# Tuning an antibody Fv against Staphylococcus haemolyticus SH2523

A tyrosine on a helix, flanked by two glutamates and close to an arginine and a lysine, is the landmark of this site on the UPF0213 protein SH2523 from Staphylococcus haemolyticus. All structures and binding outcomes here are computational estimates, and none has been measured.

Target sequence: MAKHYVYIVKCKDNSLYTGYTTNVEARIATHNAGKGAKYTKTRRPVVLVYQEMFSSKSEAMRREYEIKTFSRQQKLKMIEER

Starting Fv: VH: QVQLQQWGAGLLKPSETLSLTCAVYGGSFDDARWSWIRQPPGKGLEWIGEIQADGSANYNPSLKSRVTMSVDTSKNQFSLKVSSVTAADTAVYFCARKEERDDRMDVWGKGTTVTVSS VL: QSVLTQPPSASGTPGQRVSISCSGSSSNFGRGRVWWYQQLPGTAPKLLIFNNKKRPSGVPDRFSGSKSGTSASLAISGLRSEDEADYYCAAWDLKLFAFVFGTGTKVTVL

In silico complex, binder last:
Amino acid sequence: MAKHYVYIVKCKDNSLYTGYTTNVEARIATHNAGKGAKYTKTRRPVVLVYQEMFSSKSEAMRREYEIKTFSRQQKLKMIEER
Amino acid sequence: QVQLQQWGAGLLKPSETLSLTCAVYGGSFDDARWSWIRQPPGKGLEWIGEIQADGSANYNPSLKSRVTMSVDTSKNQFSLKVSSVTAADTAVYFCARKEERDDRMDVWGKGTTVTVSS
Amino acid sequence: QSVLTQPPSASGTPGQRVSISCSGSSSNFGRGRVWWYQQLPGTAPKLLIFNNKKRPSGVPDRFSGSKSGTSASLAISGLRSEDEADYYCAAWDLKLFAFVFGTGTKVTVL
């Protein structure tokens, strides 16, 4: 069955980037190849620091948006508690 | 510098399907979410939905039953279809690039006027 | 009901400060962020403010934004004739899971 992921990568400058994908490994490789988001292209390499799996695309995308409203400290706490 | 060019049929009869296409130039198709927004004459803006390069879409609930978006990554294009149109669908339709990190719609197409005859 | 409410109009003379309010709800403003768009007649909207108060490159600092609770405001200081336009706030609504625009404010320069 299709799986849906929300993930956070830590960039070279220690900034955090939140995204959605159906394949985390492939998406991280795309980022590190410089073919991902504009933000991560200039901040490579990126390292996966958080992922959360959903069986529903809509729930994953809603979670992604929610996480994007979090402060850096809130994201760091979430990563640490995983 | 990302630029958007949009096109599609501008005059429709009731019950027809609206079909618009937006081409993306000067940037990566994977680095954003691609949106459609409409504006009926003399009225405000209404977000229709957004789509990612992998085909994942999210639609405004008020329109979801009639809306389909698609992508053609080989051409860097994304498209909007609205089925069963009525006069209420008469509007200027814009495509826009939504920056993935902070969800700002920072690049807009020039708009396509769609008129549904009564 | 996911409507961001704005006054329908605002006006001022050149050099004045004009403020536009935007009222939301907990589902869009409680944890969300506010965007502002300017729309000159006959044109596509242009982003003025993102993340409540940040200006993209090329937007003059006489445009400023703020947000407190379920209310947001756009201020235009040093009003100029070219500022005559429609202005829309926007936010993501987590309950609807939809991007929503405000009702729009027409600014007239007298």

Numbering runs sequentially along each chain, without an antibody numbering scheme. Binder residues carry VH or VL, and unprefixed residues belong to the target. Each variant is compared with its parent, the best design so far.

At the start, the landmark tyrosine, Y65, lies against VH D103, VL W92 and VL F97. Salt bridges surround it: VH R33 with E64, VL R31 with E66, and VH D103 with K68.

## VH D54→H + VH R101→F + VL L94→D

Predicted affinity decreases. In CDR-H3, VH F101 still rests on target Y39 but cannot make the arginine's hydrogen bond. VH H54 settles against Y20, and VL D94 forms a salt bridge with R62. These additions apparently fall short, though no single replacement can be blamed.

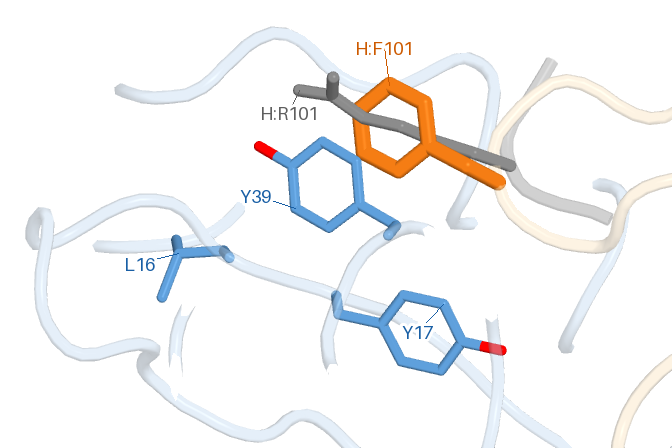
VH R101→F beside target L16, Y17 and Y39, with the old side chain gray, the new one orange and target residues blue. The close-ups each come from a single predicted structure, whose polar contacts are dashed; only those that persist from model to model count as bonds in the text.

## VH R97→Y + VL R31→T + VL W92→D

This variant scores below the parent. VH Y97 removes a positive charge near target K38, but VL T31 trades the E66 salt bridge for contact with Y65. VL D92 still meets Y65, although a carboxylate is probably a poorer partner for that ring than tryptophan.

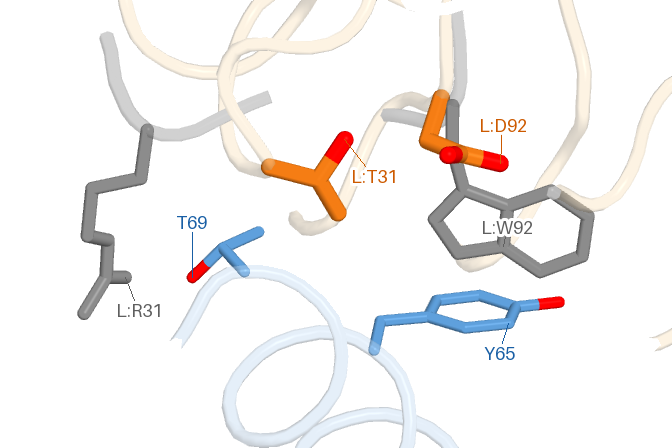
VL R31→T + VL W92→D near target Y65 and T69, with the old binder laid onto the new pose.

## VH D30→W + VL W92→V

Predicted binding is essentially unchanged. VH W30 in CDR-H1 hydrogen-bonds to target R27 through its backbone, which needs no indole. VL V92 keeps the Y65 contact, suggesting that a smaller nonpolar group can serve there. Neither replacement is kept.

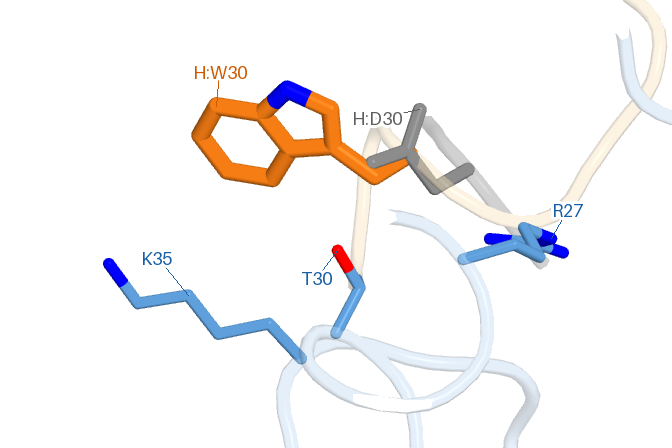
VH D30→W with target R27, T30 and K35.

## VL R33→G + VL K53→N

The pair is predicted to bind worse. VL R33 only grazes target K68 and F70, glycine makes no lasting contact, and neither does either residue at VL 53. Elsewhere, VH R101 loses its hydrogen bond to Y39. The effect may be indirect, as the local contacts explain little.

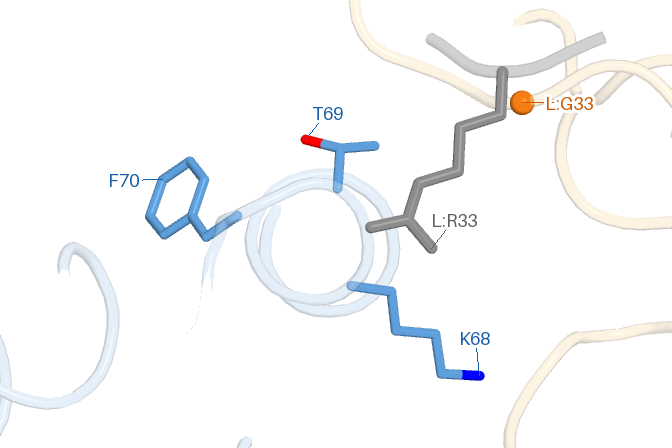
VL R33→G with target K68, T69 and F70.

## VH S56→D + VH E100→K + VL F97→Q

The variant scores level with the parent, which stays. VH D56 gains a salt bridge to target K57. VH K100 swaps the Y17 hydrogen bond for one to the G36 backbone and sits near the like-charged R27. VL Q97 leaves M61, R62 and Y65 for S58. The pose shifts, and gains and losses seem to cancel.

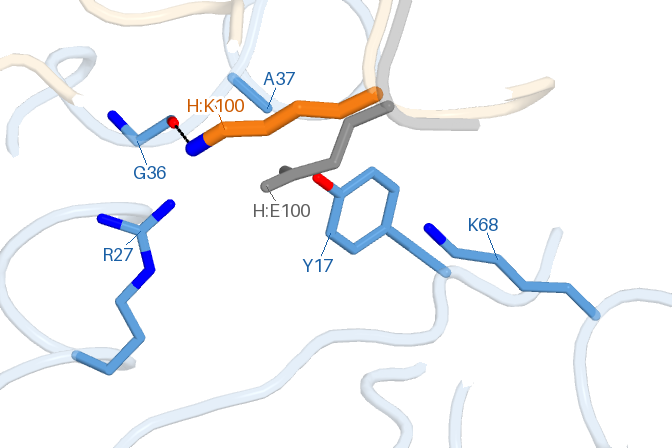
VH E100→K among target Y17, R27, G36 and K68.

## VH R97→W + VH E100→K + VH D103→I

Predicted affinity decreases sharply. The modelled pose is too uncertain for new contacts to be read. CDR-H3 gives up the carboxylates that engage target Y17 and K68 in the parent, a plausible cost on a surface rich in lysine and arginine.

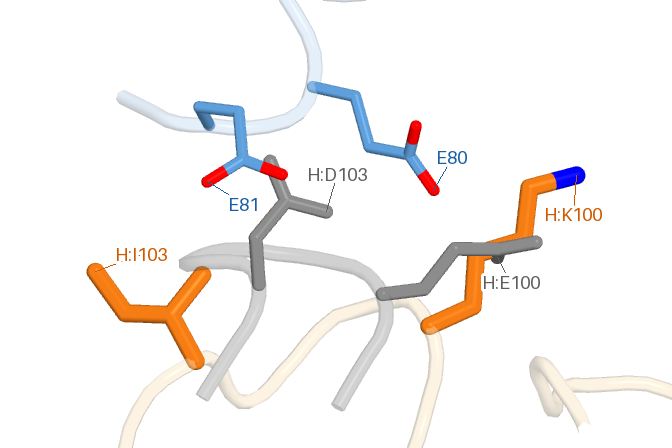
VH E100→K + VH D103→I with target E80 and E81, the old binder overlaid on the new pose.

## VH S56→D + VL F97→Y

Predicted affinity holds steady, and the parent is retained. VH D56 again pairs with target K57. VL Y97 hydrogen-bonds to R62 and the S58 backbone but gives up the phenylalanine's packing against M61 and Y65. New polar bonds may merely repay the cost of shedding water.

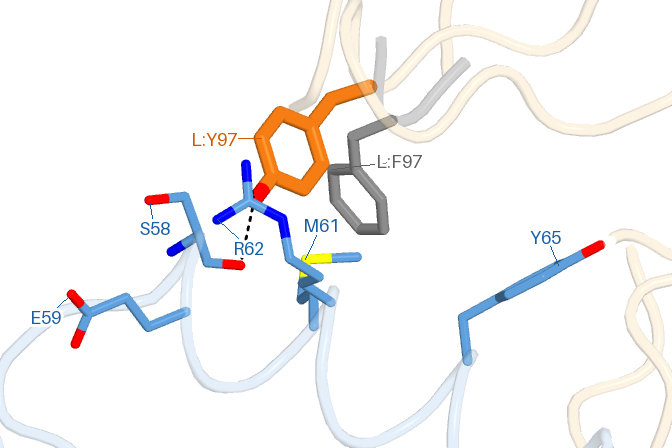
VL F97→Y beside target S58, M61, R62 and Y65.

## VH D31→Q + VL L94→V

The result is a predicted loss. VH Q31 exchanges contact with target K38 for hydrogen bonds along the backbone of G34, K35 and G36. VL V94 only brushes R62, and VL F97 slips off M61. The richer CDR-H1 contacts leave the decline without a clear explanation.

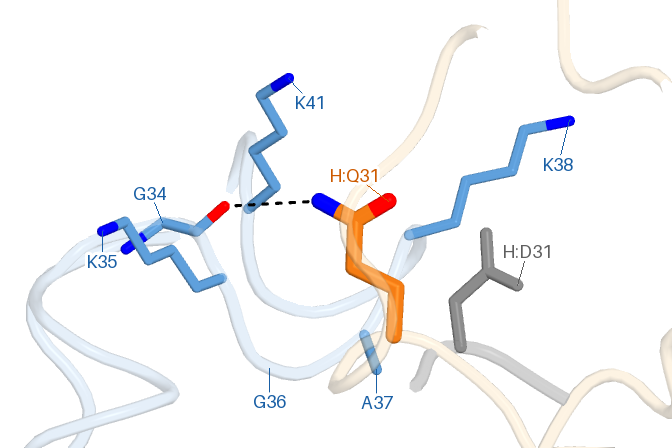
VH D31→Q along target G34, K35, G36, A37 and K38.

## VH A57→W + VL R31→L

These replacements are predicted to diminish binding. VH W57 in CDR-H2 adds only a main-chain hydrogen bond to target K57, while VL L31 forfeits the E66 salt bridge. Both variants lacking VL R31 score lower, hinting that its charge matters in this parent.

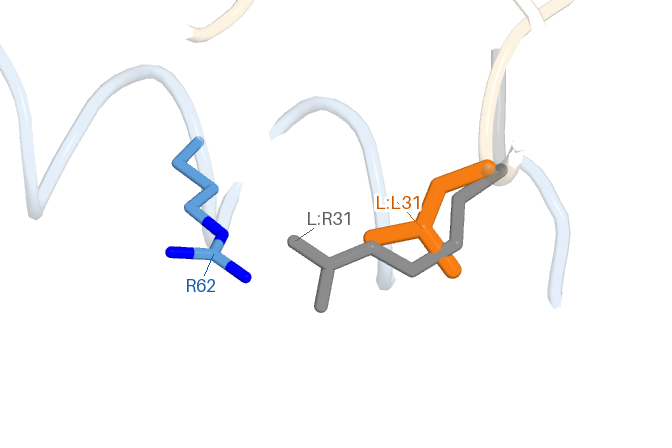
VL R31→L near target R62, with the old binder superimposed on the new pose.

## VH R33→N + VH Q52→F + VH E100→M

This combination scores below the parent. VH F52 gains packing against target M61, but VH N33 loses the E64 salt bridge and VH M100 loses the Y17 hydrogen bond. The pose shifts, perhaps because those polar contacts help to position the heavy chain.

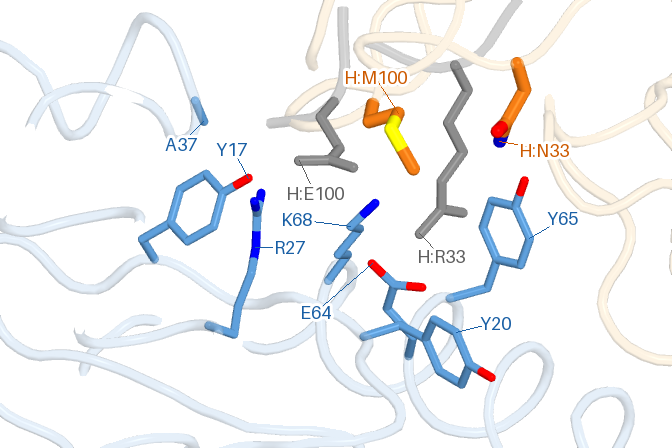
VH E100→M + VH R33→N with target Y17, R27, E64, Y65 and K68.

## VH R101→L + VL R33→Q

Predicted affinity decreases. VH L101 stays against target Y39 without the arginine's hydrogen bond, and VL Q33 remains at the fringe near K68. Leucine's packing may be too little to make up for the missing bond.

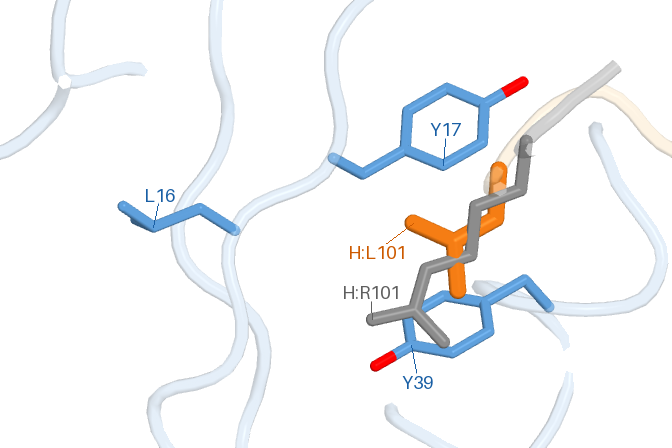
VH R101→L beside target L16, Y17 and Y39.

## VH S56→T + VL R33→H + VL F97→V

A slight predicted gain makes this variant the new parent. VH T56, with its extra methyl group, turns a glancing contact with target Y20 into packing. VL H33 stays peripheral, while VL V97 keeps R62 and releases M61 and Y65. A closer fit at Y20 could contribute, but the replacements are not tested separately.

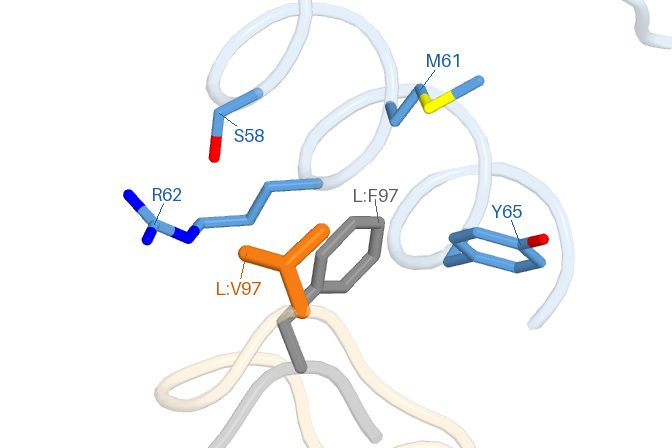
VL F97→V facing target S58, M61, R62 and Y65.

## VH R101→F + VH M105→L

The pair is predicted to boost binding greatly, and both replacements carry forward. VH F101 now lies against target Y17 as well as Y39. VH L105, like the methionine, has no persistent target contact. Elsewhere, VH D31 gains a salt bridge to K41.

An aromatic ring suits two tyrosines, and the earlier variants with phenylalanine or leucine here engage only Y39. The different parent or VH L105 may help the ring reach Y17, so phenylalanine cannot take sole credit.

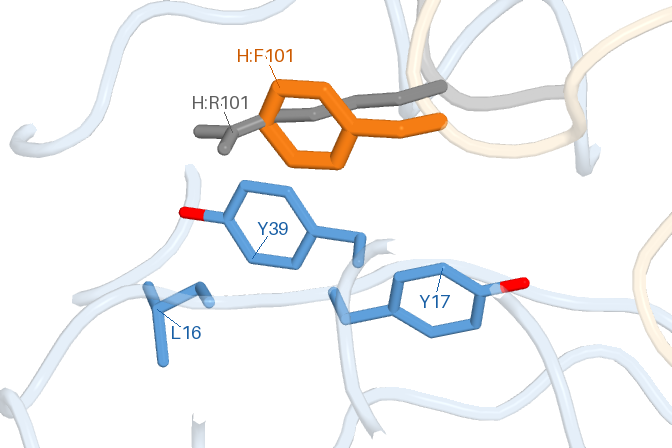
VH R101→F with target L16, Y17 and Y39.

## VH D30→Q + VH D103→Y + VL V97→Q

A large predicted loss follows. VH Q30 lets go of target R27 and T30, and VL Q97 loses the valine's packing. VH Y103 lies across Y65, K68 and T69 in a shifted pose, but that added surface probably cannot replace the aspartate's salt bridge to K68.

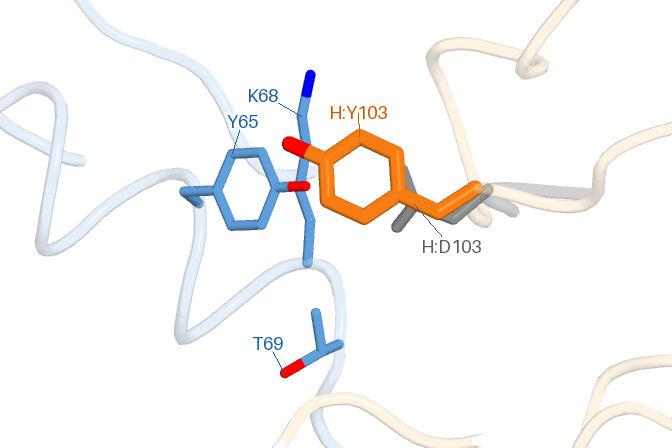
VH D103→Y with target Y65, K68 and T69, the old binder laid onto the new pose.

## VH D30→W + VH E100→Y

This variant is predicted to bind far worse. VH Y100 touches target Y17 and G19 and hydrogen-bonds to E64 and the Y20 backbone. However, it sacrifices the glutamate's Y17 hydrogen bond and the R27 salt bridge present in this parent. VH W30, tolerated earlier, now costs contacts with R27 and T30. Losing both acids near R27 may be the problem.

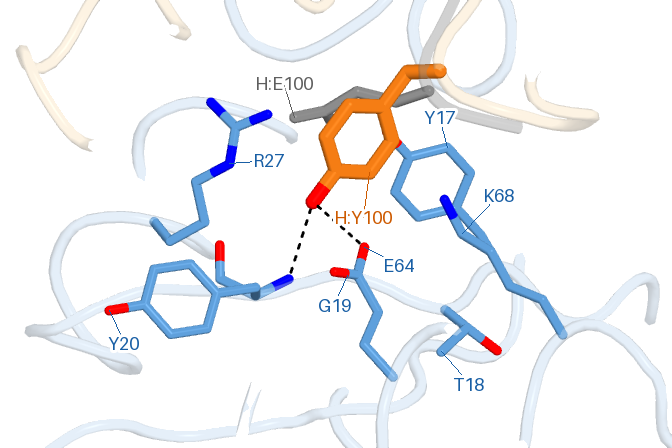
VH E100→Y among target Y17, G19, Y20, R27 and E64.

## VH D30→V + VL V97→S

Predicted affinity decreases steeply. VH V30 loses the hold on target R27 and T30, while VL S97 trades packing against S58 and R62 for a hydrogen bond to R62. As in the previous two variants, VH S28 and VH D31 also lose bonds, suggesting that VH D30 helps seat CDR-H1 in this parent.

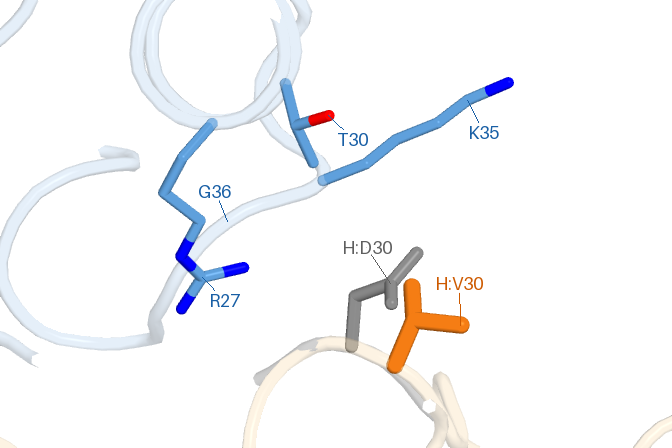
VH D30→V near target R27, T30, K35 and G36.

## VH D31→Y + VL W92→M

Predicted affinity increases, and the variant becomes the parent. VH Y31 leaves target A37 and K41 to pack against R27, T30 and G36, with a backbone-to-backbone hydrogen bond to G36. VH S28 and VH D30 take over K41. The broad ring seems to suit this junction of helix and loop, although VL M92, still on Y65, may also contribute.

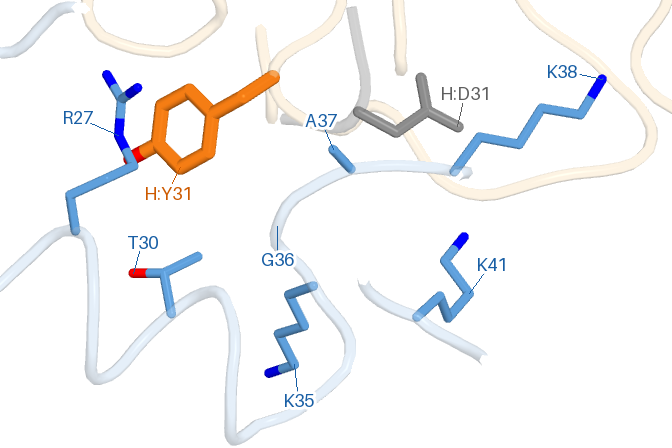
VH D31→Y with target R27, T30, G36, A37 and K41.

## VH D30→S + VH A57→T

There is no appreciable predicted change, so the parent stays. VH S30 exchanges the salt bridge with target K41 for a hydrogen bond to the K35 backbone, and VH T57 adds a side-chain hydrogen bond to K57. Either may offset the missing charge.

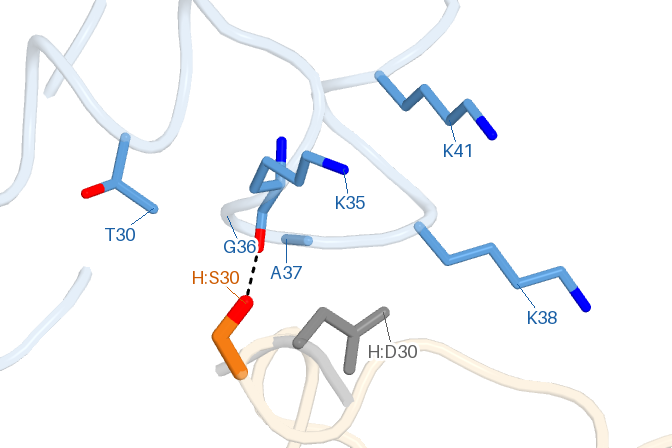
VH D30→S beside target K35, G36, A37 and K41.

## VL M92→L + VL L96→A + VL V97→F

These CDR-L3 replacements score far below the parent. VL L92 keeps target Y65, VL 96 has no stable contact before or after, and VL F97 adds Y65 to the valine's M61 and R62. Those contacts do not explain the drop. The pose shifts, however, and CDR-H1 loses its bonds to K41, so the cost may arise across the interface.

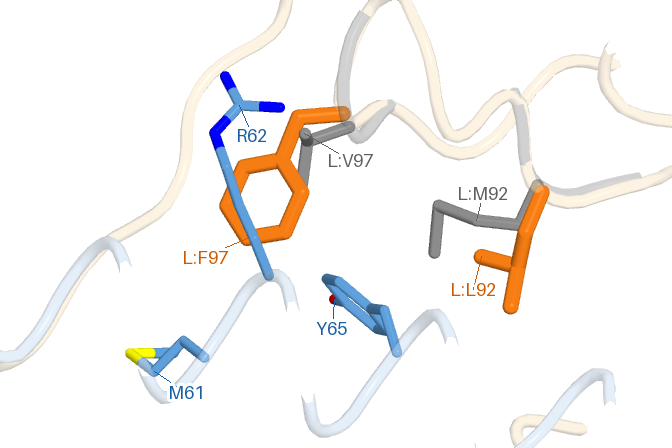
VL V97→F + VL M92→L with target M61, R62 and Y65, the old binder overlaid on the new pose.

## The resulting design and what the target wants

The best design combines VH D31→Y + VH S56→T + VH R101→F + VH M105→L + VL R33→H + VL W92→M + VL F97→V. It is predicted to bind far better than the start, with a confidently modelled interface.

Final Fv: VH: QVQLQQWGAGLLKPSETLSLTCAVYGGSFDYARWSWIRQPPGKGLEWIGEIQADGTANYNPSLKSRVTMSVDTSKNQFSLKVSSVTAADTAVYFCARKEEFDDRLDVWGKGTTVTVSS VL: QSVLTQPPSASGTPGQRVSISCSGSSSNFGRGHVWWYQQLPGTAPKLLIFNNKKRPSGVPDRFSGSKSGTSASLAISGLRSEDEADYYCAAMDLKLVAFVFGTGTKVTVL

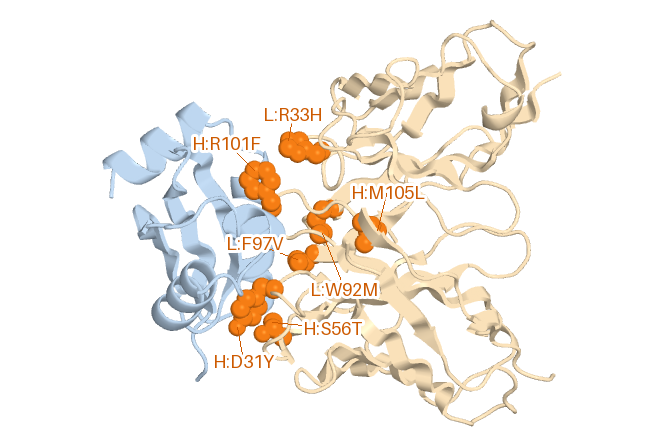
The whole final complex, with the target pale blue, the binder pale orange and side chains that differ from the start as orange spheres.

Every variant bundles replacements, so preferences at single positions are inferences. The predictions favor covering the target's tyrosines: aromatic VH F101 on Y17 and Y39, accompanied by VH L105; small VH T56 on Y20; and nonpolar VL W35, VL M92 and VL L94 around Y65. They also favor aromatic VH Y31 against R27, T30 and G36, and compact VL V97 against M61 and R62.

Around that packing, the predictions favor complementary charges. VH D54 and VH E100 pair with R27, VH D103 with K68, VH D106 with K38, and VH R33 with E64. VH D30 pairs with K41, though a variant with serine there holds level.

The changes to avoid are bulky or hydrophobic substitutes for the acids at VH 100 and VH 103, and for VH D30 once it engages the target. Extra contacts alone are a poor guide, since variants that gain them while giving up established salt bridges are often predicted to bind worse.